The target is a DsbA-like thioredoxin domain protein from Streptomyces. Its site is a mostly helical surface with adjoining loops, where hydrophobic side chains lie among acidic and polar ones. The binder is a nanobody, numbered sequentially along its chain rather than by an antibody scheme.

Target sequence: MSDSTPVGTTARPVLDVWCELQCPDCRTALDDLRALRARYGDRLELRLRHFPLEKHKYAFAGAQAAEEAAVQGQGWAYVEAVLGRVEELERKGEPFLVKVARELGLDAEEFDTALIDGRHILIVDADQAEGKAIGVTGTPTYVIGDERLDGGKSQEGLRERIEEIADRLLGEREA

Starting nanobody: DVQLVESGGGLVQPGGSLRLSCAASESISDFLYLAWYRQGPGEQRELVAVITYKGHTYYADSVKGRFTISRDNAKNMVYLLMSNLRPEDTAVYYCNRPNWTPWGQGTQVTVSS

In silico complex, binder last:
């Protein structure tokens, strides 16, 4: 869920956010993500990386839904909307994912078809496999520069550390 | 709750074939995805194959062309036909819905000469 930017050409910093849509800790992280977006704007790319936790029944479907929403131009809006209502996802399952797409004005018939035909399965699986390979064990997990920051049940101090790294990378880019 | 029970594993020579079965205690007709996973010694569980509600199939690169997932909704069964088996296919194989718990006990596949 991101645009490609060549590495090593003074590309803007990327914050990878490993998360999934049934995770309450990812819901809590939204305030920090909004603050980072407000502070850095387009100077810092926030990129969603899928990491559906096995304990969350609908996280795999939710990750595919986030990909379809991104294809339709509202990826982060969709993620925020679902995380804000995580209890409804847990209670209602996949039909809730389509309901949110409709509420946001997305093409809900194409959205439902995308979940049914599984067109995003391999993208989600590839993200999850990469997360495991680099040591992600929970969500949210942040990766920026060479640093991995675990935001599991406590996110205290993590935004400040992210800002510290981002400011350093932006300084190097402009030097 | 739906229980999924794996069977059909065993010891097989390289190049051999096995068919794994997964029996569900209730109807699987409405399950959006059904999958086979495997976990080798000292490894994390990995996705092997997925079959969707409409019958689309997806495979890990390491098994593509050698394994076939199928479902029989009338019998509440999911199958994994494994052909041209290699030592690296040695693992406990699990059938489940993606991100569903609990996991079954799995069925052991051992490929050795």

Every structure and every effect on binding described here is computed, not measured. Each variant makes one replacement in the nanobody and is compared with the baseline, the best design up to that point.

How does Y59I, in CDR2, alter the way the binder recognises the target? Predicted recognition worsens greatly. The tyrosine only grazes target L122, and isoleucine makes no lasting contact. Farther away, binder N99 loses its hydrogen bond to the backbone of target H56. So little direct contact hardly explains so large an effect, and Y59 stays.

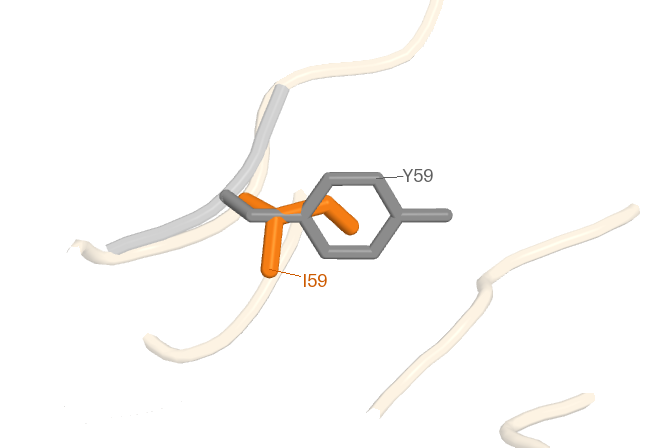
Y59I, with the old side chain in gray and the new one in orange; target residues, blue in these close-ups, are too distant to be drawn here. These views use one predicted model apiece and draw its polar contacts as dashes; some don't hold up in repeat predictions, and the text doesn't count them.

Is Y33T, in CDR1, beneficial, detrimental or neutral? Strongly detrimental, by prediction. The tyrosine lies against target F60, Q64 and I121 and hydrogen-bonds to Q64 and the backbone of L115. With threonine, the complex cannot be modelled with confidence. Threonine also has a hydroxyl, but presumably lacks the reach and broad ring needed to serve those partners.

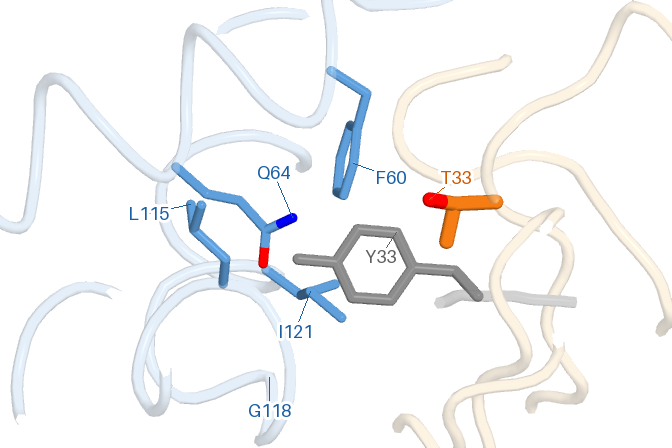
Y33T beside target F60, Q64, L115, G118 and I121.

Is P98V, in CDR3, predicted to strengthen or weaken binding? To strengthen it. Proline and valine both touch target F60. Elsewhere, binder Y33 trades contact with F60 for G118, binder L32 leaves target E94, and binder R45 loses its salt bridge to target E54. These shifts do not clearly explain the gain, though valine may free the loop's backbone while keeping a hydrophobic contact. V98 joins the baseline.

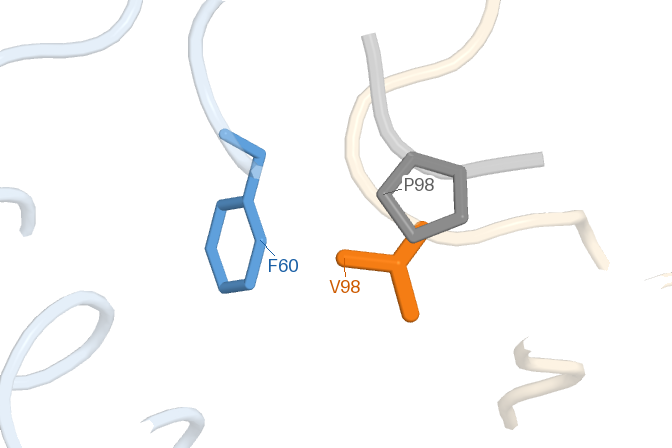
P98V next to target F60.

What does N99G, the next position in CDR3, do to recognition? It is predicted to become far worse. In this baseline the asparagine rests against target E54 and F60, whereas the glycine variant has no reliable placement on the target. Losing the side chain and loosening the loop could both contribute. N99 is kept.

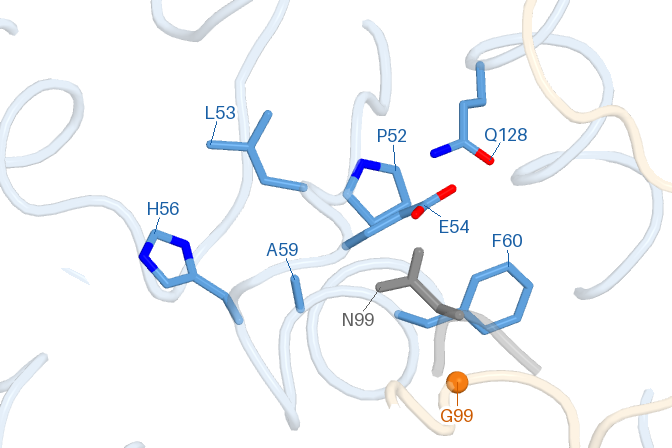
N99G among target residues including P52, E54, F60 and Q128.

Would you call L32K, in CDR1, helpful, harmful or neutral? The prediction is helpful. Leucine only skims target L115 and I116, while lysine forms a salt bridge with target E94. A hydrophobic side chain that was doing little gives way to a long, positive one that can reach a carboxylate, which probably accounts for the gain. K32 is carried forward.

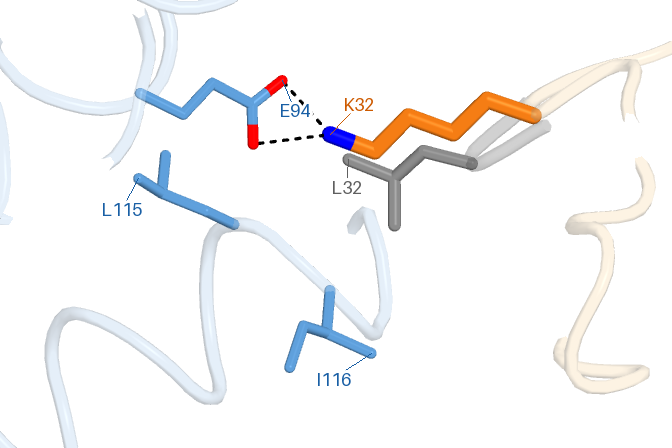
L32K with target E94, L115 and I116.

Should N99D strengthen or weaken binding? It is predicted to weaken it sharply. The asparagine now touches target E54 and F60 and hydrogen-bonds to Q128. Aspartate keeps only F60, and binder Y33 loses its hydrogen bond to target Q64. Although similar in shape, aspartate cannot donate a hydrogen bond from its side chain, and its negative charge may be unwelcome near E54. The baseline stands.

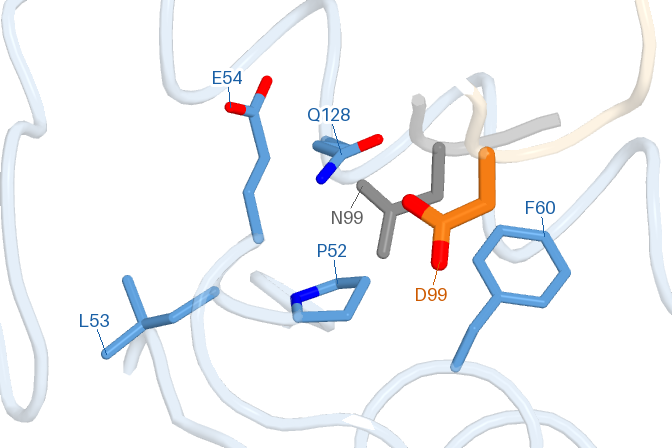
N99D with target P52, L53, E54, F60 and Q128.

How does N99F change recognition? Predicted recognition worsens. Phenylalanine contacts target P52, E54 and F60 but cannot make the hydrogen bond to Q128. Binder Y33 gives up its bond to target Q64 for the backbone of I116, binder K54 leaves I116, and V98 reaches target I121. The ring fits, but in this baseline it seems to come at the price of shifting other contacts. Asparagine stays.

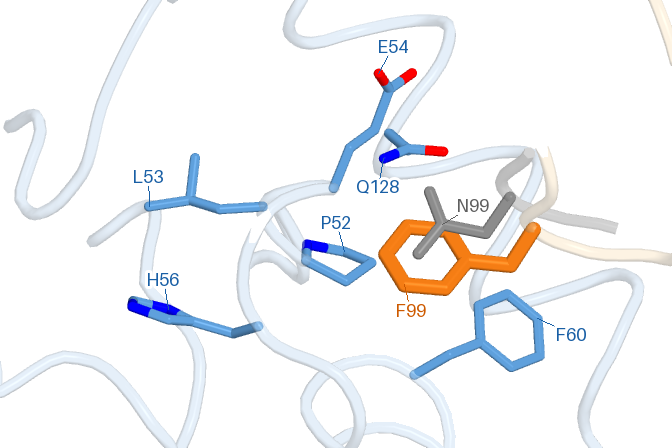
N99F near target P52, E54, F60 and Q128.

Is N99E beneficial, detrimental or neutral? It is predicted to be highly detrimental. Glutamate keeps none of the asparagine's contacts with target E54, F60 and Q128, and in the new pose it lies near the like charge of target E94. Together with aspartate, this suggests that an acid suits position 99 poorly. The replacement is dropped.

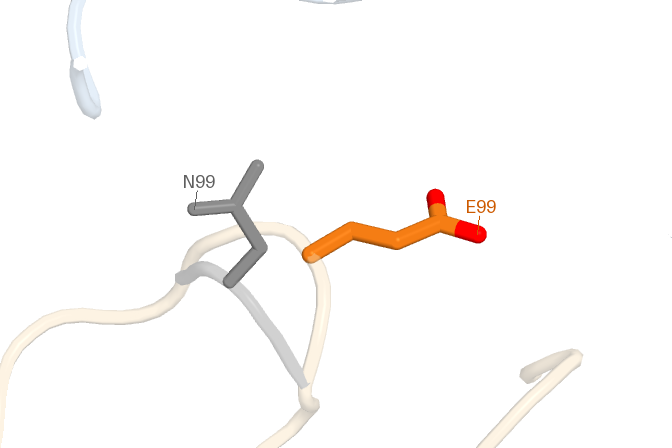
N99E, with the earlier binder laid onto the new pose and no target residue near enough to be drawn.

Is Y33L expected to tighten or loosen binding? To loosen it greatly. Leucine still touches target I121, but loses F60 and the hydrogen bonds to Q64 and the L115 backbone. Binder K54, H56 and N99 also lose interactions, while binder K32 and Q44 gain contact with target I116 and K132, respectively. Hydrophobic bulk alone apparently cannot stand in for tyrosine, so Y33 remains.

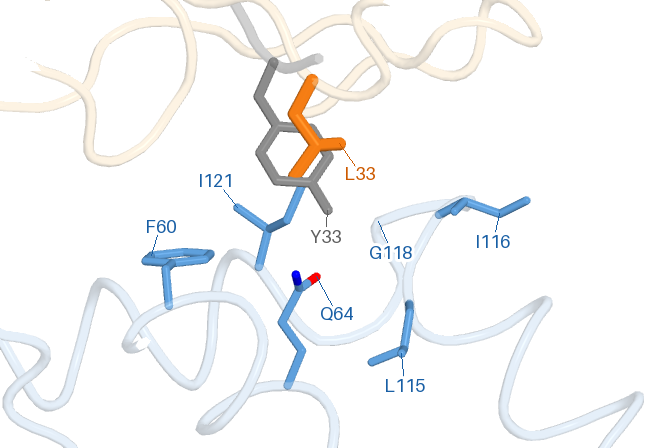
Y33L beside target F60, Q64, L115, I116, G118 and I121.

What happens to recognition with N99S? It falls steeply in the prediction. Serine preserves the contact with target F60 and the hydrogen bond to Q128, losing only the contact with E54. That change explains little of the drop. The shorter side chain may fill the space less well, and keeping the hydrogen bond is evidently not enough. The baseline is unchanged.

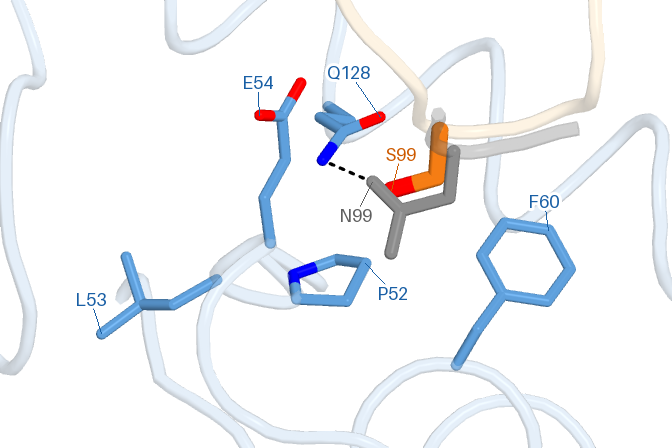
N99S with target P52, L53, E54, F60 and Q128.

Does Y53F, in CDR2, count as a gain, a loss or neither? Neither, as predicted. Both rings merely brush target I116. The tyrosine hydroxyl has no partner on the target, so removing it plausibly costs little. With no advantage to the variant, Y53 stays.

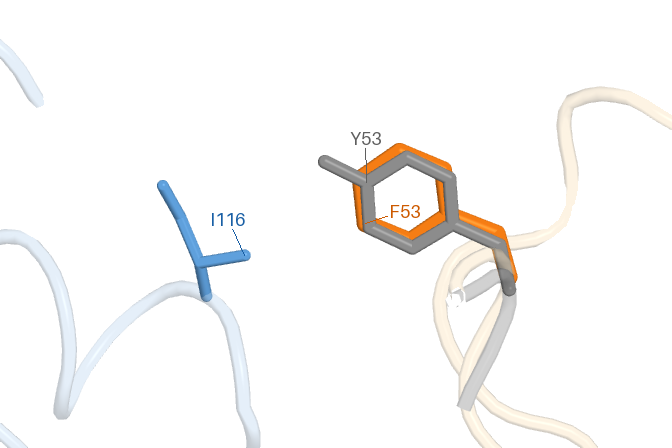
Y53F next to target I116.

Will Y33A strengthen or weaken predicted binding? It weakens it. Alanine makes only faint contact with target I121 and loses the tyrosine's other interactions. Binder V50 and V98 pick up target L122 and I121, respectively, while binder N99 loses E54 and Q128. Those new contacts might soften the loss, but it is unclear why alanine fares less badly than leucine or threonine. Tyrosine is retained.

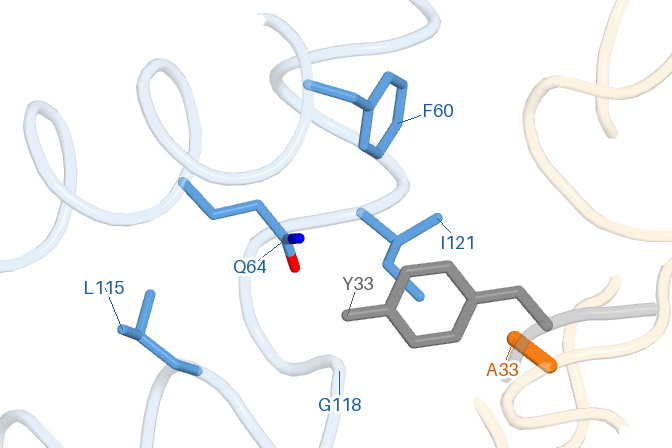
Y33A beside target F60, Q64, L115, G118 and I121.

How does T52R, in CDR2, affect recognition? Predicted recognition is much worse. Threonine sits lightly against target I116, D117, G118 and I121, and the arginine variant yields no trustworthy pose. A positive charge might seem a good match for D117, but so long a side chain probably lacks room here. T52 stays.

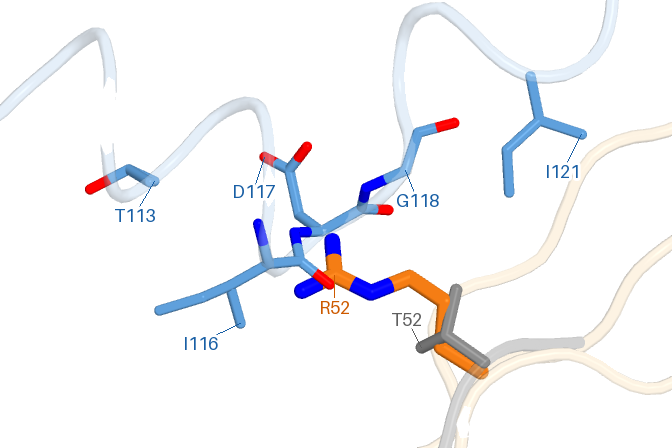
T52R laid onto the earlier design's pose, with target T113, I116, D117, G118 and I121.

Is Y58N, also in CDR2, favorable, unfavorable or neutral? Favorable, according to the prediction. Tyrosine lies across target D117, G118, R119 and L122, hydrogen-bonding to the backbone at D117 and R119. Asparagine gives up that packing and bonds to the backbone at D117 and G118. Binder T52 gains contact with target D117, V98 reaches I121, and the backbone of binder T101 bonds to target E54, which N99 no longer touches. The compact amide may let the binder settle more closely. N58 enters the baseline.

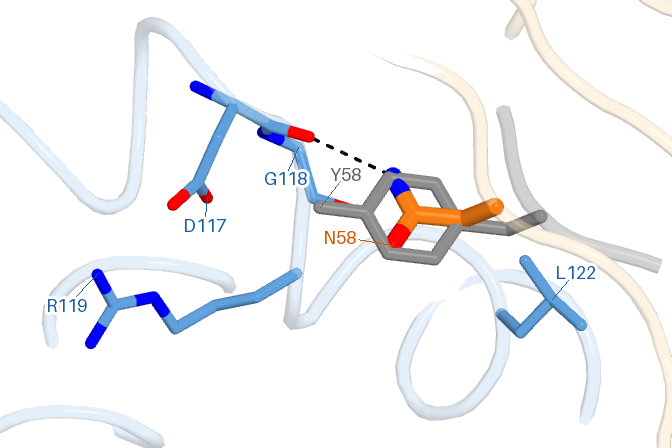
Y58N with target D117, G118, R119 and L122.

Is W100E, in CDR3, predicted to strengthen or weaken binding? Neither; it stays about the same. Tryptophan scarcely meets target E54, and glutamate puts a like charge near it with no evident penalty. This position may be exposed enough for water to screen the repulsion. W100 is kept.

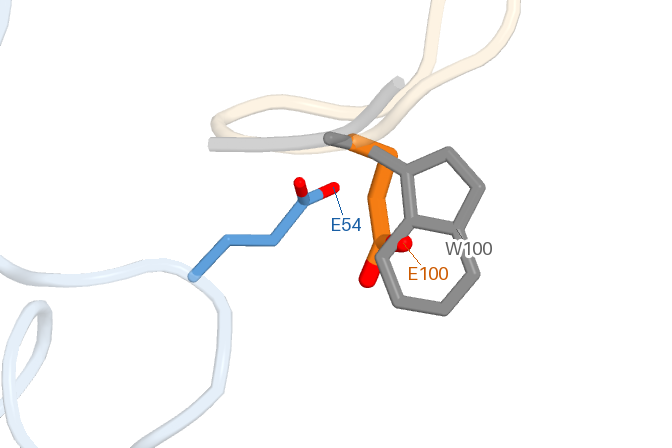
W100E next to target E54.

How does N99F alter recognition now that the baseline carries N58? Predicted recognition is essentially unchanged. Asparagine touches target F60 and hydrogen-bonds to Q128, whereas phenylalanine spreads over P52, L53, E54, F60 and Q128. Binder T101 loses its hydrogen bonding to E54, so wider packing may just offset the lost polar contacts. The same replacement did worse earlier, which shows that its effect depends on the rest of the binder. N99 stays.

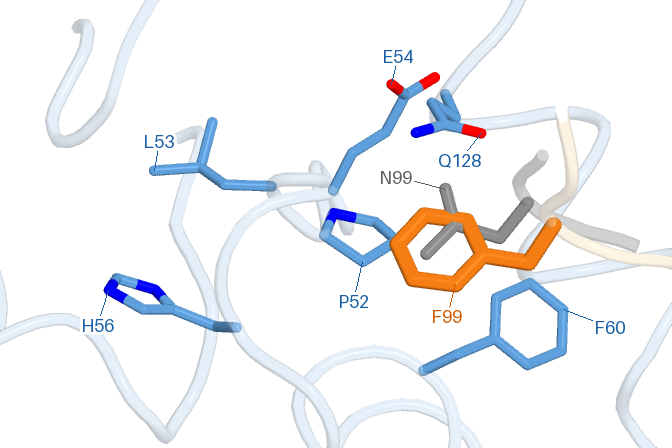
N99F among target P52, L53, E54, H56, F60 and Q128.

Is T52Q beneficial, detrimental or neutral? Detrimental, in the prediction. Glutamine keeps the hydrogen bond that threonine now makes to the backbone of target I116, but leans on I116 instead of D117. Binder K32 and Y33 gain bonds to the target backbone at L115 and I116, respectively, yet Y33 loses Q64 and binder K54 loses I116. The longer side chain appears to disturb its neighbours, so threonine remains.

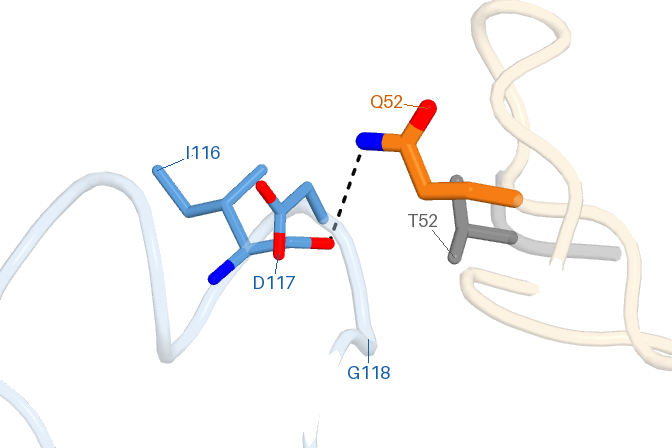
T52Q with target I116, D117 and G118.

Should V50Y, in CDR2, make binding stronger or weaker? Weaker, by prediction. Tyrosine keeps valine's contact with target I121 and adds packing and a backbone hydrogen bond at G118. Binder L47 gains a backbone bond to target D125. However, binder N58 exchanges its bonds to D117 and G118 for contact with L122, and the T101 backbone lets go of target E54. The ring seems to compete with N58 for the same stretch of backbone, and V50 is kept.

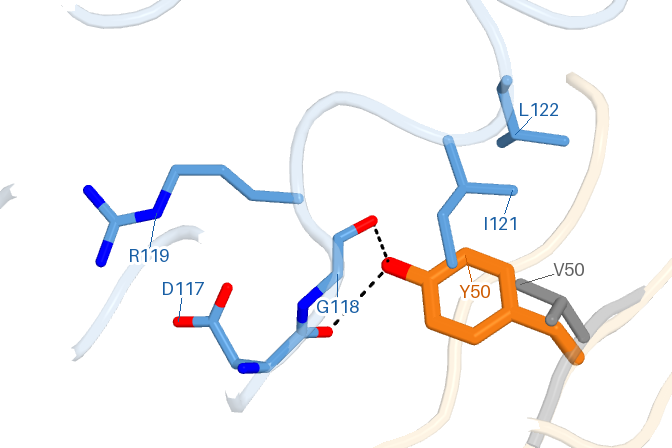
V50Y with target D117, G118, R119, I121 and L122.

The best design overall carries L32K, Y58N and P98V. It is predicted to bind far better than the starting nanobody, and its interface is modelled with confidence.

Final nanobody: DVQLVESGGGLVQPGGSLRLSCAASESISDFKYLAWYRQGPGEQRELVAVITYKGHTNYADSVKGRFTISRDNAKNMVYLLMSNLRPEDTAVYYCNRVNWTPWGQGTQVTVSS

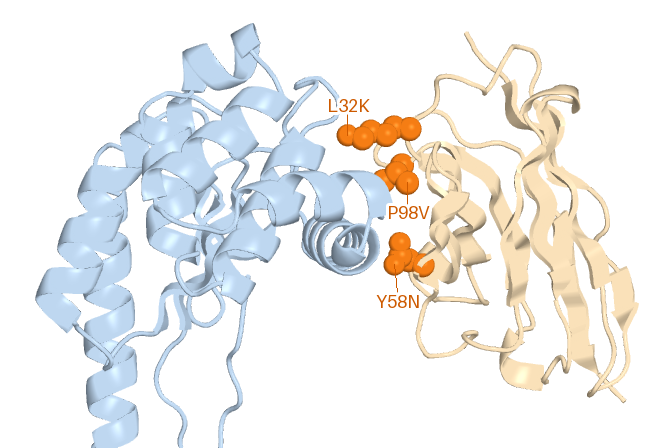
The whole final complex, with the target in pale blue, the binder in pale orange and the side chains that differ from the start as orange spheres.

What, then, does this target want from a binder? The predictions favor hydrophobic cover for target F60 and I121, surrounded by well-placed polar contacts. Binder position 33 does best with tyrosine, whose ring meets I121 and whose hydroxyl can reach Q64 and the L115 backbone. Valine suits position 98, against F60 and I121, and position 50, against I121. Lysine at 32 supplies a partner for target E94.

Along the target's backbone from I116 to G118, the predictions favor compact hydrogen-bonding side chains, threonine at binder position 52 and asparagine at 58. They also favor asparagine at 99, touching F60 and bonding to Q128, although phenylalanine matches it once N58 is present. Binder T101 holds target E54 in the final model but is not itself varied.

The predictions argue against smaller substitutes for Y33, acidic or very small residues at 99, and larger side chains at 50 or 52. They also favor keeping Y59 despite its slight contact, while the peripheral positions 53 and 100 tolerate the replacements tried. Above all, a new contact is best judged together with the ones it displaces.